Side-chain replacements in a minibinder directed at the putative toxin RelG

The target was the putative toxin RelG from Desulfobacteraceae, possibly a single domain of that protein. Its site comprised a sheet with exposed hydrophobic side chains, neighbouring charged loops and the helical C-terminal region.

Target sequence: MYRVSFTPVAAEMFHSLHPDIRKEIKAATKELYNNPWLGKHLEDCLASFYSLRVKRYRIIYKVDNEKRIVVVCAIGHRRDVYDVASELL

Starting 94-residue binder: GELEELEEALRGYRLYYAVYFEDDNGNERSGLVPVDEDEFEDEEERARIYRLARRFARLSEEDQREAIRRAGRRRRRRIFIFFELVPAEEEEQQ

Modelled complex:
Amino acid sequence: MYRVSFTPVAAEMFHSLHPDIRKEIKAATKELYNNPWLGKHLEDCLASFYSLRVKRYRIIYKVDNEKRIVVVCAIGHRRDVYDVASELL
Amino acid sequence: GELEELEEALRGYRLYYAVYFEDDNGNERSGLVPVDEDEFEDEEERARIYRLARRFARLSEEDQREAIRRAGRRRRRRIFIFFELVPAEEEEQQ
């Protein structure tokens, strides 16, 4: 069984979420205790980073298989696309 | 229609999530994740996203990096997601 932890940044993001989605994201991170490879591997990245989809959210995490540790680094949302869109004007 | 015309113009490309984030050591990272078939439930949103990805793809690499950098400076969450078009041949190299 893997240990799952959050970086300070990810913890801040998690606690700022609406209670309903926070419950769903917590449940999804619990699945990582037994199967850290549920998410999709981030291509073009040499380190073991993954993205796990929960509705319109993405949980970005790192897997250290030797230490059996999962570190949640960030939680993103599909609406983030519009941050880049404003730069394309 | 318009979506079909856009998809024809983008033949030979695949749509990916591009994730830009700060890792557990504070380093800026990025990576690509293939888009699922059920990613978009709304055809208008899908068309809008493809148009944004095409507009981004037409920028020079320098302008692309600058756009991402500027969006990153405005972020308060230290992470953001964008949709990028990746040429099929380039994907096969890696």

All structures and binding outcomes were computed, and none was measured. Each design was compared with the template, the best binder up to that point. Replacements were always in the binder, and target residues are identified as such.

The first design had leucine in place of both Tyr17 and Ile81, and predicted affinity was essentially unchanged. Leu17 lacked the hydroxyl to hydrogen-bond with target Arg58 but still lay against it. Leu81 kept the backbone hydrogen bond to target Val81, which may explain the tolerance.

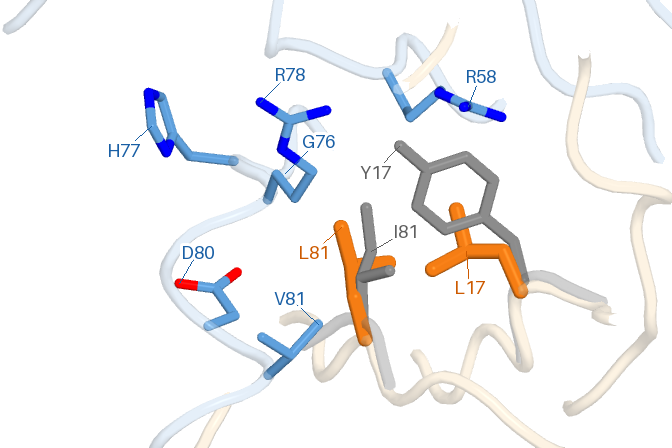
Leucines at 17 and 81 near target Arg58 and Val81, with old side chains gray, new ones orange and target residues blue. In every panel, a dashed line is a polar contact in that particular model; the text counts only contacts that most of the models share.

Arginine in place of Leu32, leucine in place of Ile81 and tyrosine in place of Phe82 were expected to leave affinity about level. Arg32 added a salt bridge to target Asp44 while retaining the backbone bond to target Glu43. Tyr82 still touched target Val84 but lost target Val81, perhaps offsetting that gain.

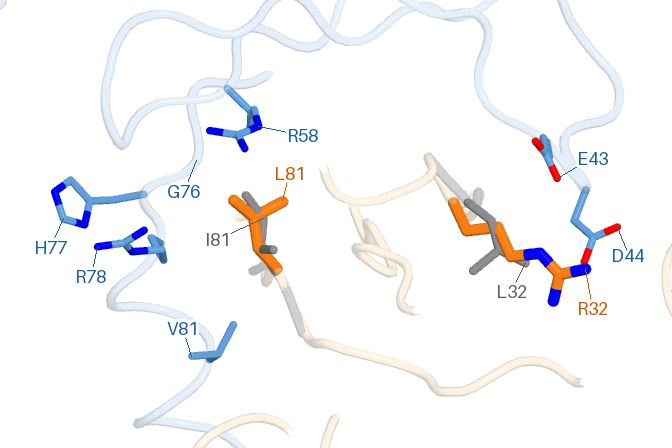
Arg32 and Leu81 with target Glu43, Asp44, Arg58 and Val81.

With threonine in place of Gly31, tyrosine in place of Phe56 and methionine in place of Ile68, predicted affinity fell sharply. No reliable complex emerged. Gly31 had lain close to target Leu42 and Glu43, and the other two against target Val84, so added bulk may have been hard to accommodate.

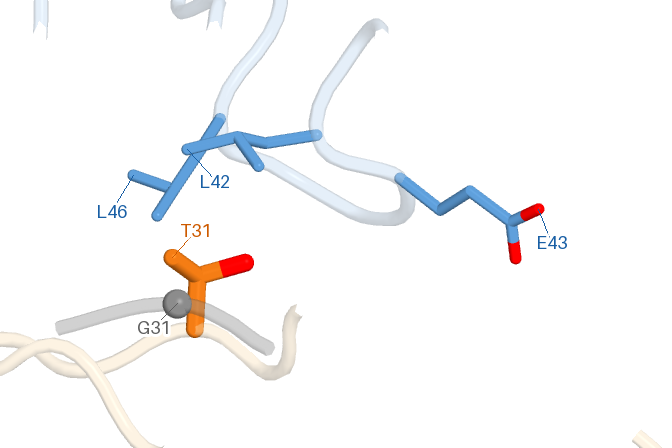
Threonine replacing Gly31, beside target Leu42, Glu43 and Leu46.

Arginine in place of Glu22, glutamine in place of Phe80 and histidine in place of Phe82 made little difference to predicted binding. Position 22 remained peripheral, Gln80 gave up target Val84, and His82 kept Val84 but lost target Val81. Neither phenylalanine therefore seemed essential.

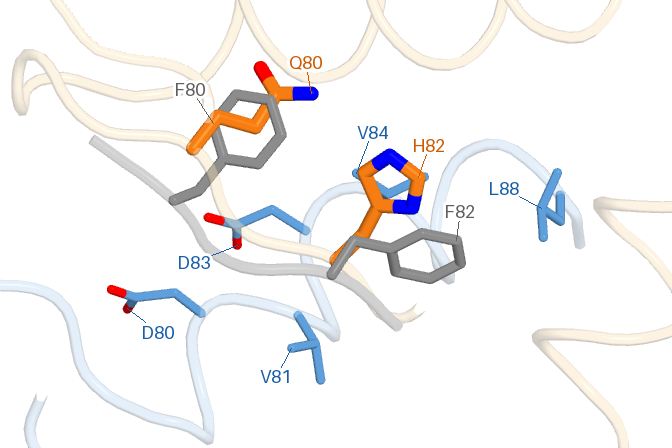
Gln80 and His82 near target Val81, Val84 and Leu88.

Predicted affinity held steady with histidine in place of Arg55, leucine in place of Phe56 and glycine in place of Ala71. A hydrogen bond to the backbone of target Leu88 disappeared, as did close packing on target Asp83, Val84 and Leu88. These helix contacts were apparently dispensable, or were balanced by small gains elsewhere.

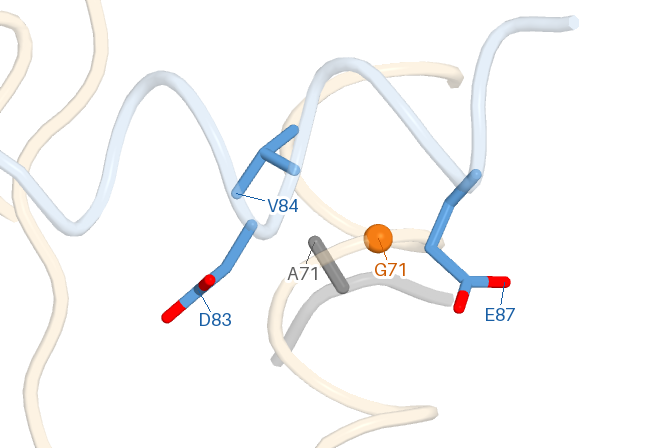
Glycine replacing Ala71, opposite target Asp83, Val84 and Glu87.

Arginine in place of both Leu32 and Phe80, with tryptophan in place of Arg75, was predicted to improve binding. Arg32 again paired with target Asp44, and Arg80 preserved the contact with target Val84. Whereas Arg75 had no stable partner, Trp75, offering a broad ring and a hydrogen-bond donor, rested on target Asp83 and bonded to its backbone and to target Ser86. That new anchor plausibly helped, although no design isolated it. All three replacements entered the template.

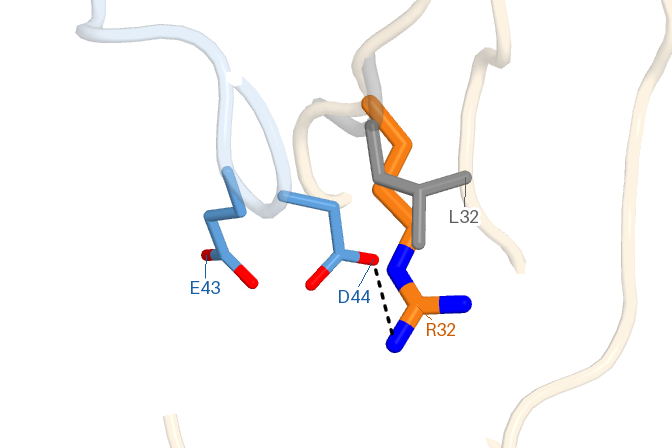
Arginine replacing Leu32, beside target Glu43 and Asp44.

Leucine in place of both Arg32 and Val33, with glycine in place of Ile79, was expected to reduce affinity. Leu33 extended its reach to target Ser51 and Arg58, but Leu32 could not form the salt bridge to target Asp44. Gly79 also surrendered the hydrophobic packing on target Met13 and Ala74. Either loss could have mattered.

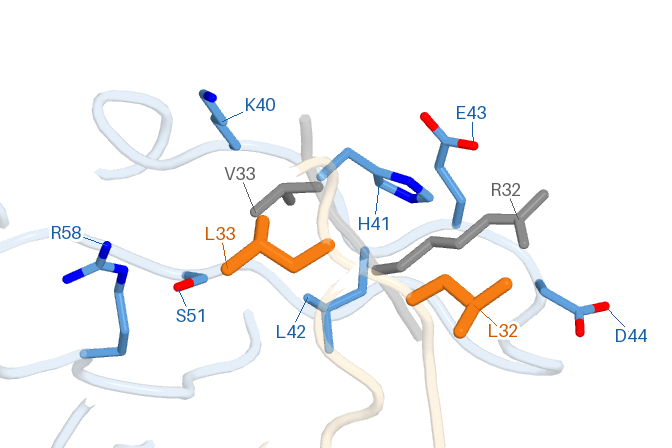
Leu32 and Leu33 among target Lys40, Leu42, Glu43 and Asp44.

Lysine in place of Ala71 and tyrosine in place of Ile81 were predicted to impair binding severely. Lys71 only grazed target Val84, on which alanine had sat. Tyr81 hydrogen-bonded to the backbone of target Arg58 and Gly76 but abandoned target Arg78, Asp80 and Val81. Both residues may have been too large for their positions.

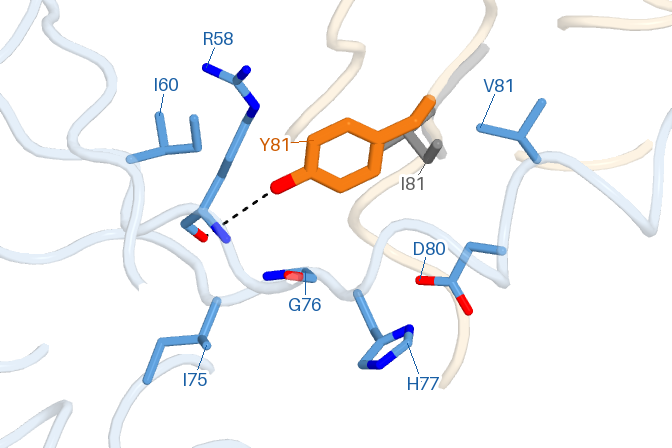
Tyrosine replacing Ile81, near target Arg58, Gly76 and Val81.

Predicted affinity fell with glutamate in place of Phe40 and glycine in place of Ile79. The phenyl ring had lain against target Arg78, whereas Glu40, despite its complementary charge, found no lasting partner. Gly79 again lost the packing on target Met13 and Ala74, and its presence in two weaker designs suggested that this position needed a side chain.

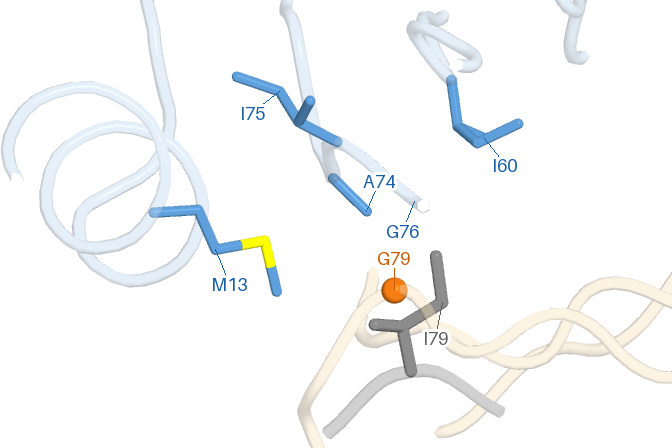
Glycine replacing Ile79, near target Met13, Ile60 and Ala74.

Histidine in place of both Arg70 and Gln94 was expected to reduce affinity greatly. Arg70 had held target Glu87 through a salt bridge and a hydrogen bond to its backbone. The shorter, largely neutral histidine touched target Leu88 instead. Position 94 made no steady contact in either form, so the lost charge pair was the likelier cause.

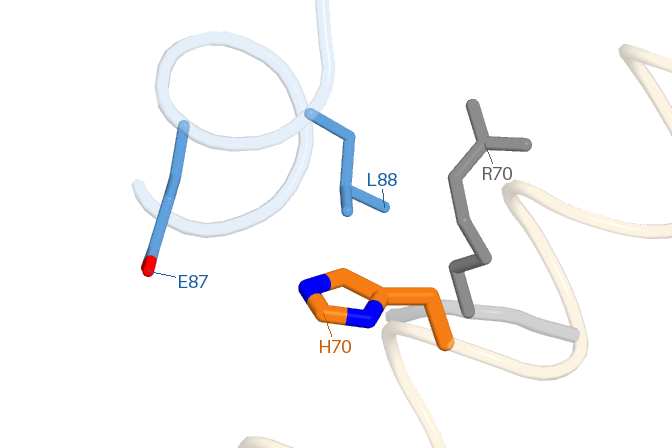
Histidine replacing Arg70, beside target Glu87 and Leu88.

With serine in place of Val19 and valine in place of Ile68, predicted affinity rose. Ser19 kept target Ile60 but released target Leu42, and Val68 drew away from target Val84, losses that did not explain the gain. The smaller residues may have let the binder settle, since Val33 reached target Ser51 and Pro34 bonded through its backbone to target Lys40. This design became the template.

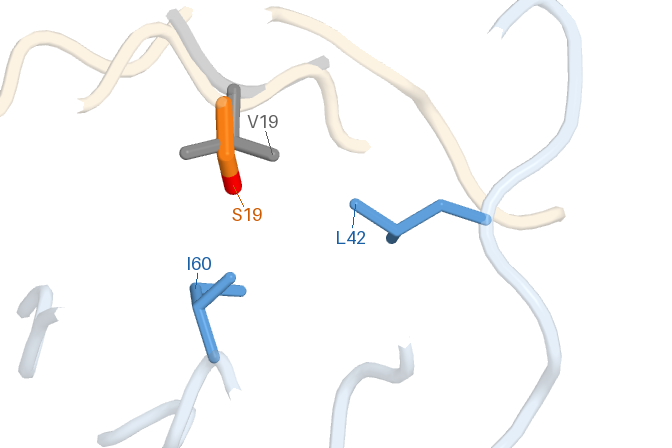
Serine replacing Val19, facing target Leu42 and Ile60.

Arginine in place of Glu22, asparagine in place of Asp24 and proline in place of Ala67 caused a steep fall in predicted affinity. The complex could not be modelled with confidence. Arg22 had been tolerated earlier, which pointed towards Asn24, lacking the charge that paired with target Lys62, or Pro67, which could disrupt its helix.

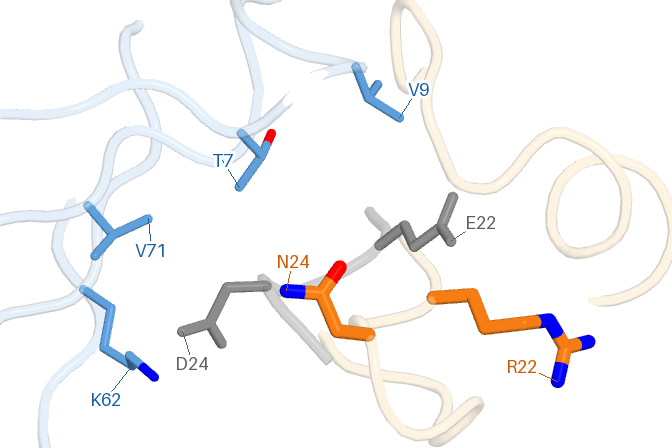
Arg22 and Asn24, overlaid on the template's pose, near target Val9, Lys62 and Val71.

Glutamine in place of Val33 and leucine in place of Ile81 were predicted to impair binding markedly. Gln33 hydrogen-bonded to target Ser51 but forfeited the packing on target Lys40 and Leu42. Leu81 lost target Asp80 and Val81, yet had been accepted twice in the starting binder, making the polar residue at 33 the stronger suspect.

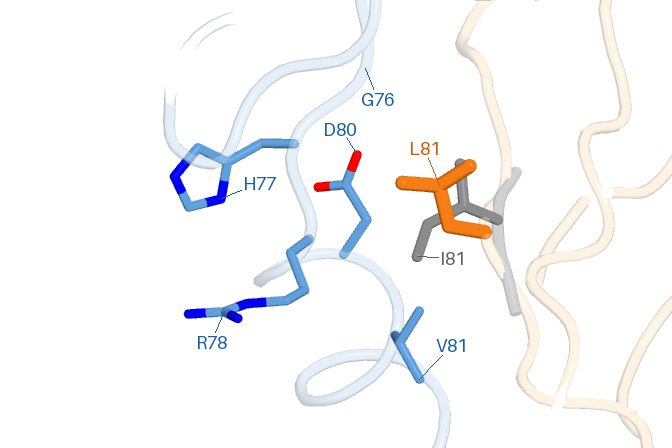
Leucine replacing Ile81, near target His77, Arg78 and Val81.

Predicted affinity dropped heavily with tryptophan in place of Phe21, proline in place of Glu39 and leucine in place of Ala71. No dependable binding arrangement was found. Phe21 had fitted among target Leu42, Phe49, Ile60 and Cys73, and Glu39 had paired with target Arg53, Arg58 and Arg78. Crowding at 21 or 71 and the loss of that charge were all plausible causes.

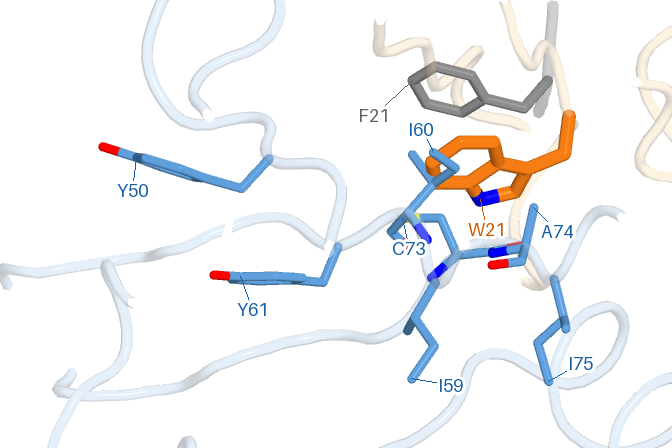
Tryptophan replacing Phe21, overlaid on the template's pose, near target Ile60 and Cys73.

Asparagine in place of Ser30, leucine in place of Phe56 and methionine in place of Phe83 were expected to reduce affinity substantially. The binder's placement became uncertain. Leu56 had been tolerated before, so the cause more probably lay in removing the ring that covered target Arg78 and Val81, or in enlarging position 30 beside target Asp44 and Cys45.

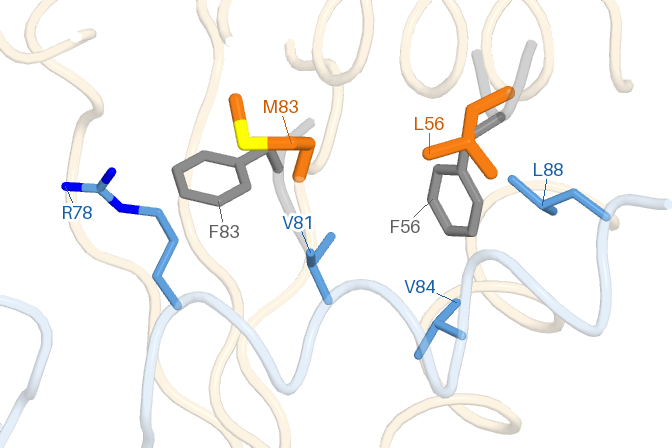
Leu56 and Met83, overlaid on the template's pose, near target Arg78, Val81 and Leu88.

Valine in place of Ser19 and glutamine in place of Val33 lowered predicted affinity by a wide margin. Val19 touched target Leu42 rather than Ile60. Gln33 hydrogen-bonded to target Lys40, Ser51 and Arg58, but the binder's Phe21 lost target Leu42, Ile60 and Cys73. The added polar bonds apparently could not compensate for the disturbed hydrophobic packing.

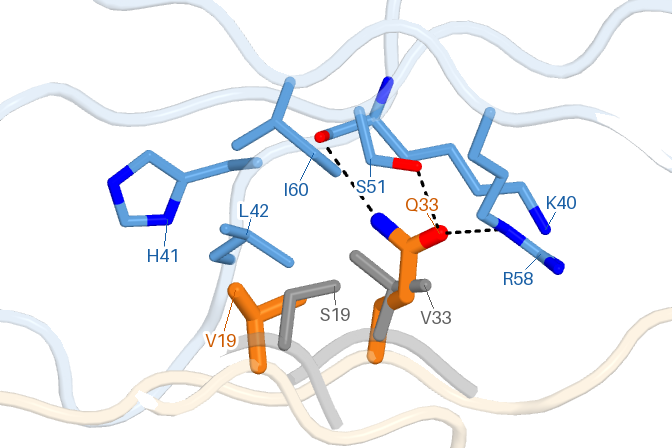
Val19 and Gln33 among target Lys40, Leu42, Ser51, Arg58 and Ile60.

The best design was thus the last template, carrying Ser19, Arg32, Val68, Trp75 and Arg80. Its interface was modelled confidently, and it was predicted to bind far better than the starting binder.

Final sequence: GELEELEEALRGYRLYYASYFEDDNGNERSGRVPVDEDEFEDEEERARIYRLARRFARLSEEDQREAVRRAGRRWRRRIRIFFELVPAEEEEQQ

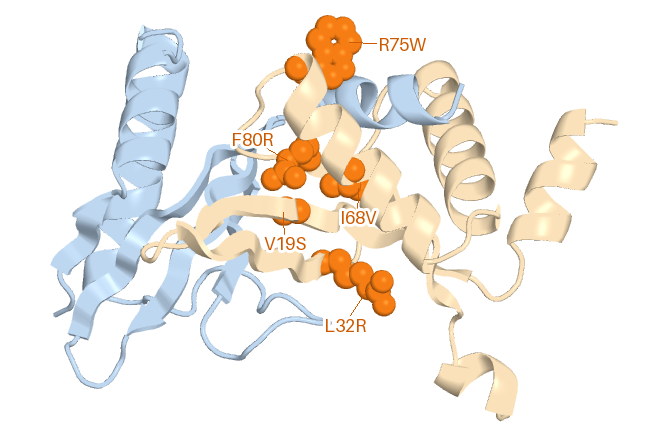
The final complex, with the target pale blue, the binder pale orange and the replaced side chains as orange spheres.

Taken together, the predictions favored a closely fitted hydrophobic centre bordered by complementary charges, although grouped replacements left individual contributions uncertain. On the target's sheet, they favored the binder's Phe21 and Val33 around target Leu42, a small residue at 19, and Ile79 against target Met13 and Ala74. Near target Arg78 and Val81, the preferred binder kept an aliphatic residue at 81 and phenylalanines at 40 and 83. Its acidic residues at 24, 36, 38, 39 and 45 met the target's lysines and arginines, while Arg32 and Arg70 met target Asp44 and Glu87, and Trp75 covered target Asp83.

Binder positions 17, 55, 80 and 82 appeared more permissive. The predictions argued against glutamine at 33, glycine at 79 and loss of the charge at 70, and more tentatively against added bulk at 21, 31, 71 or 81. Extra hydrogen bonds were not favored when they came at the expense of existing packing.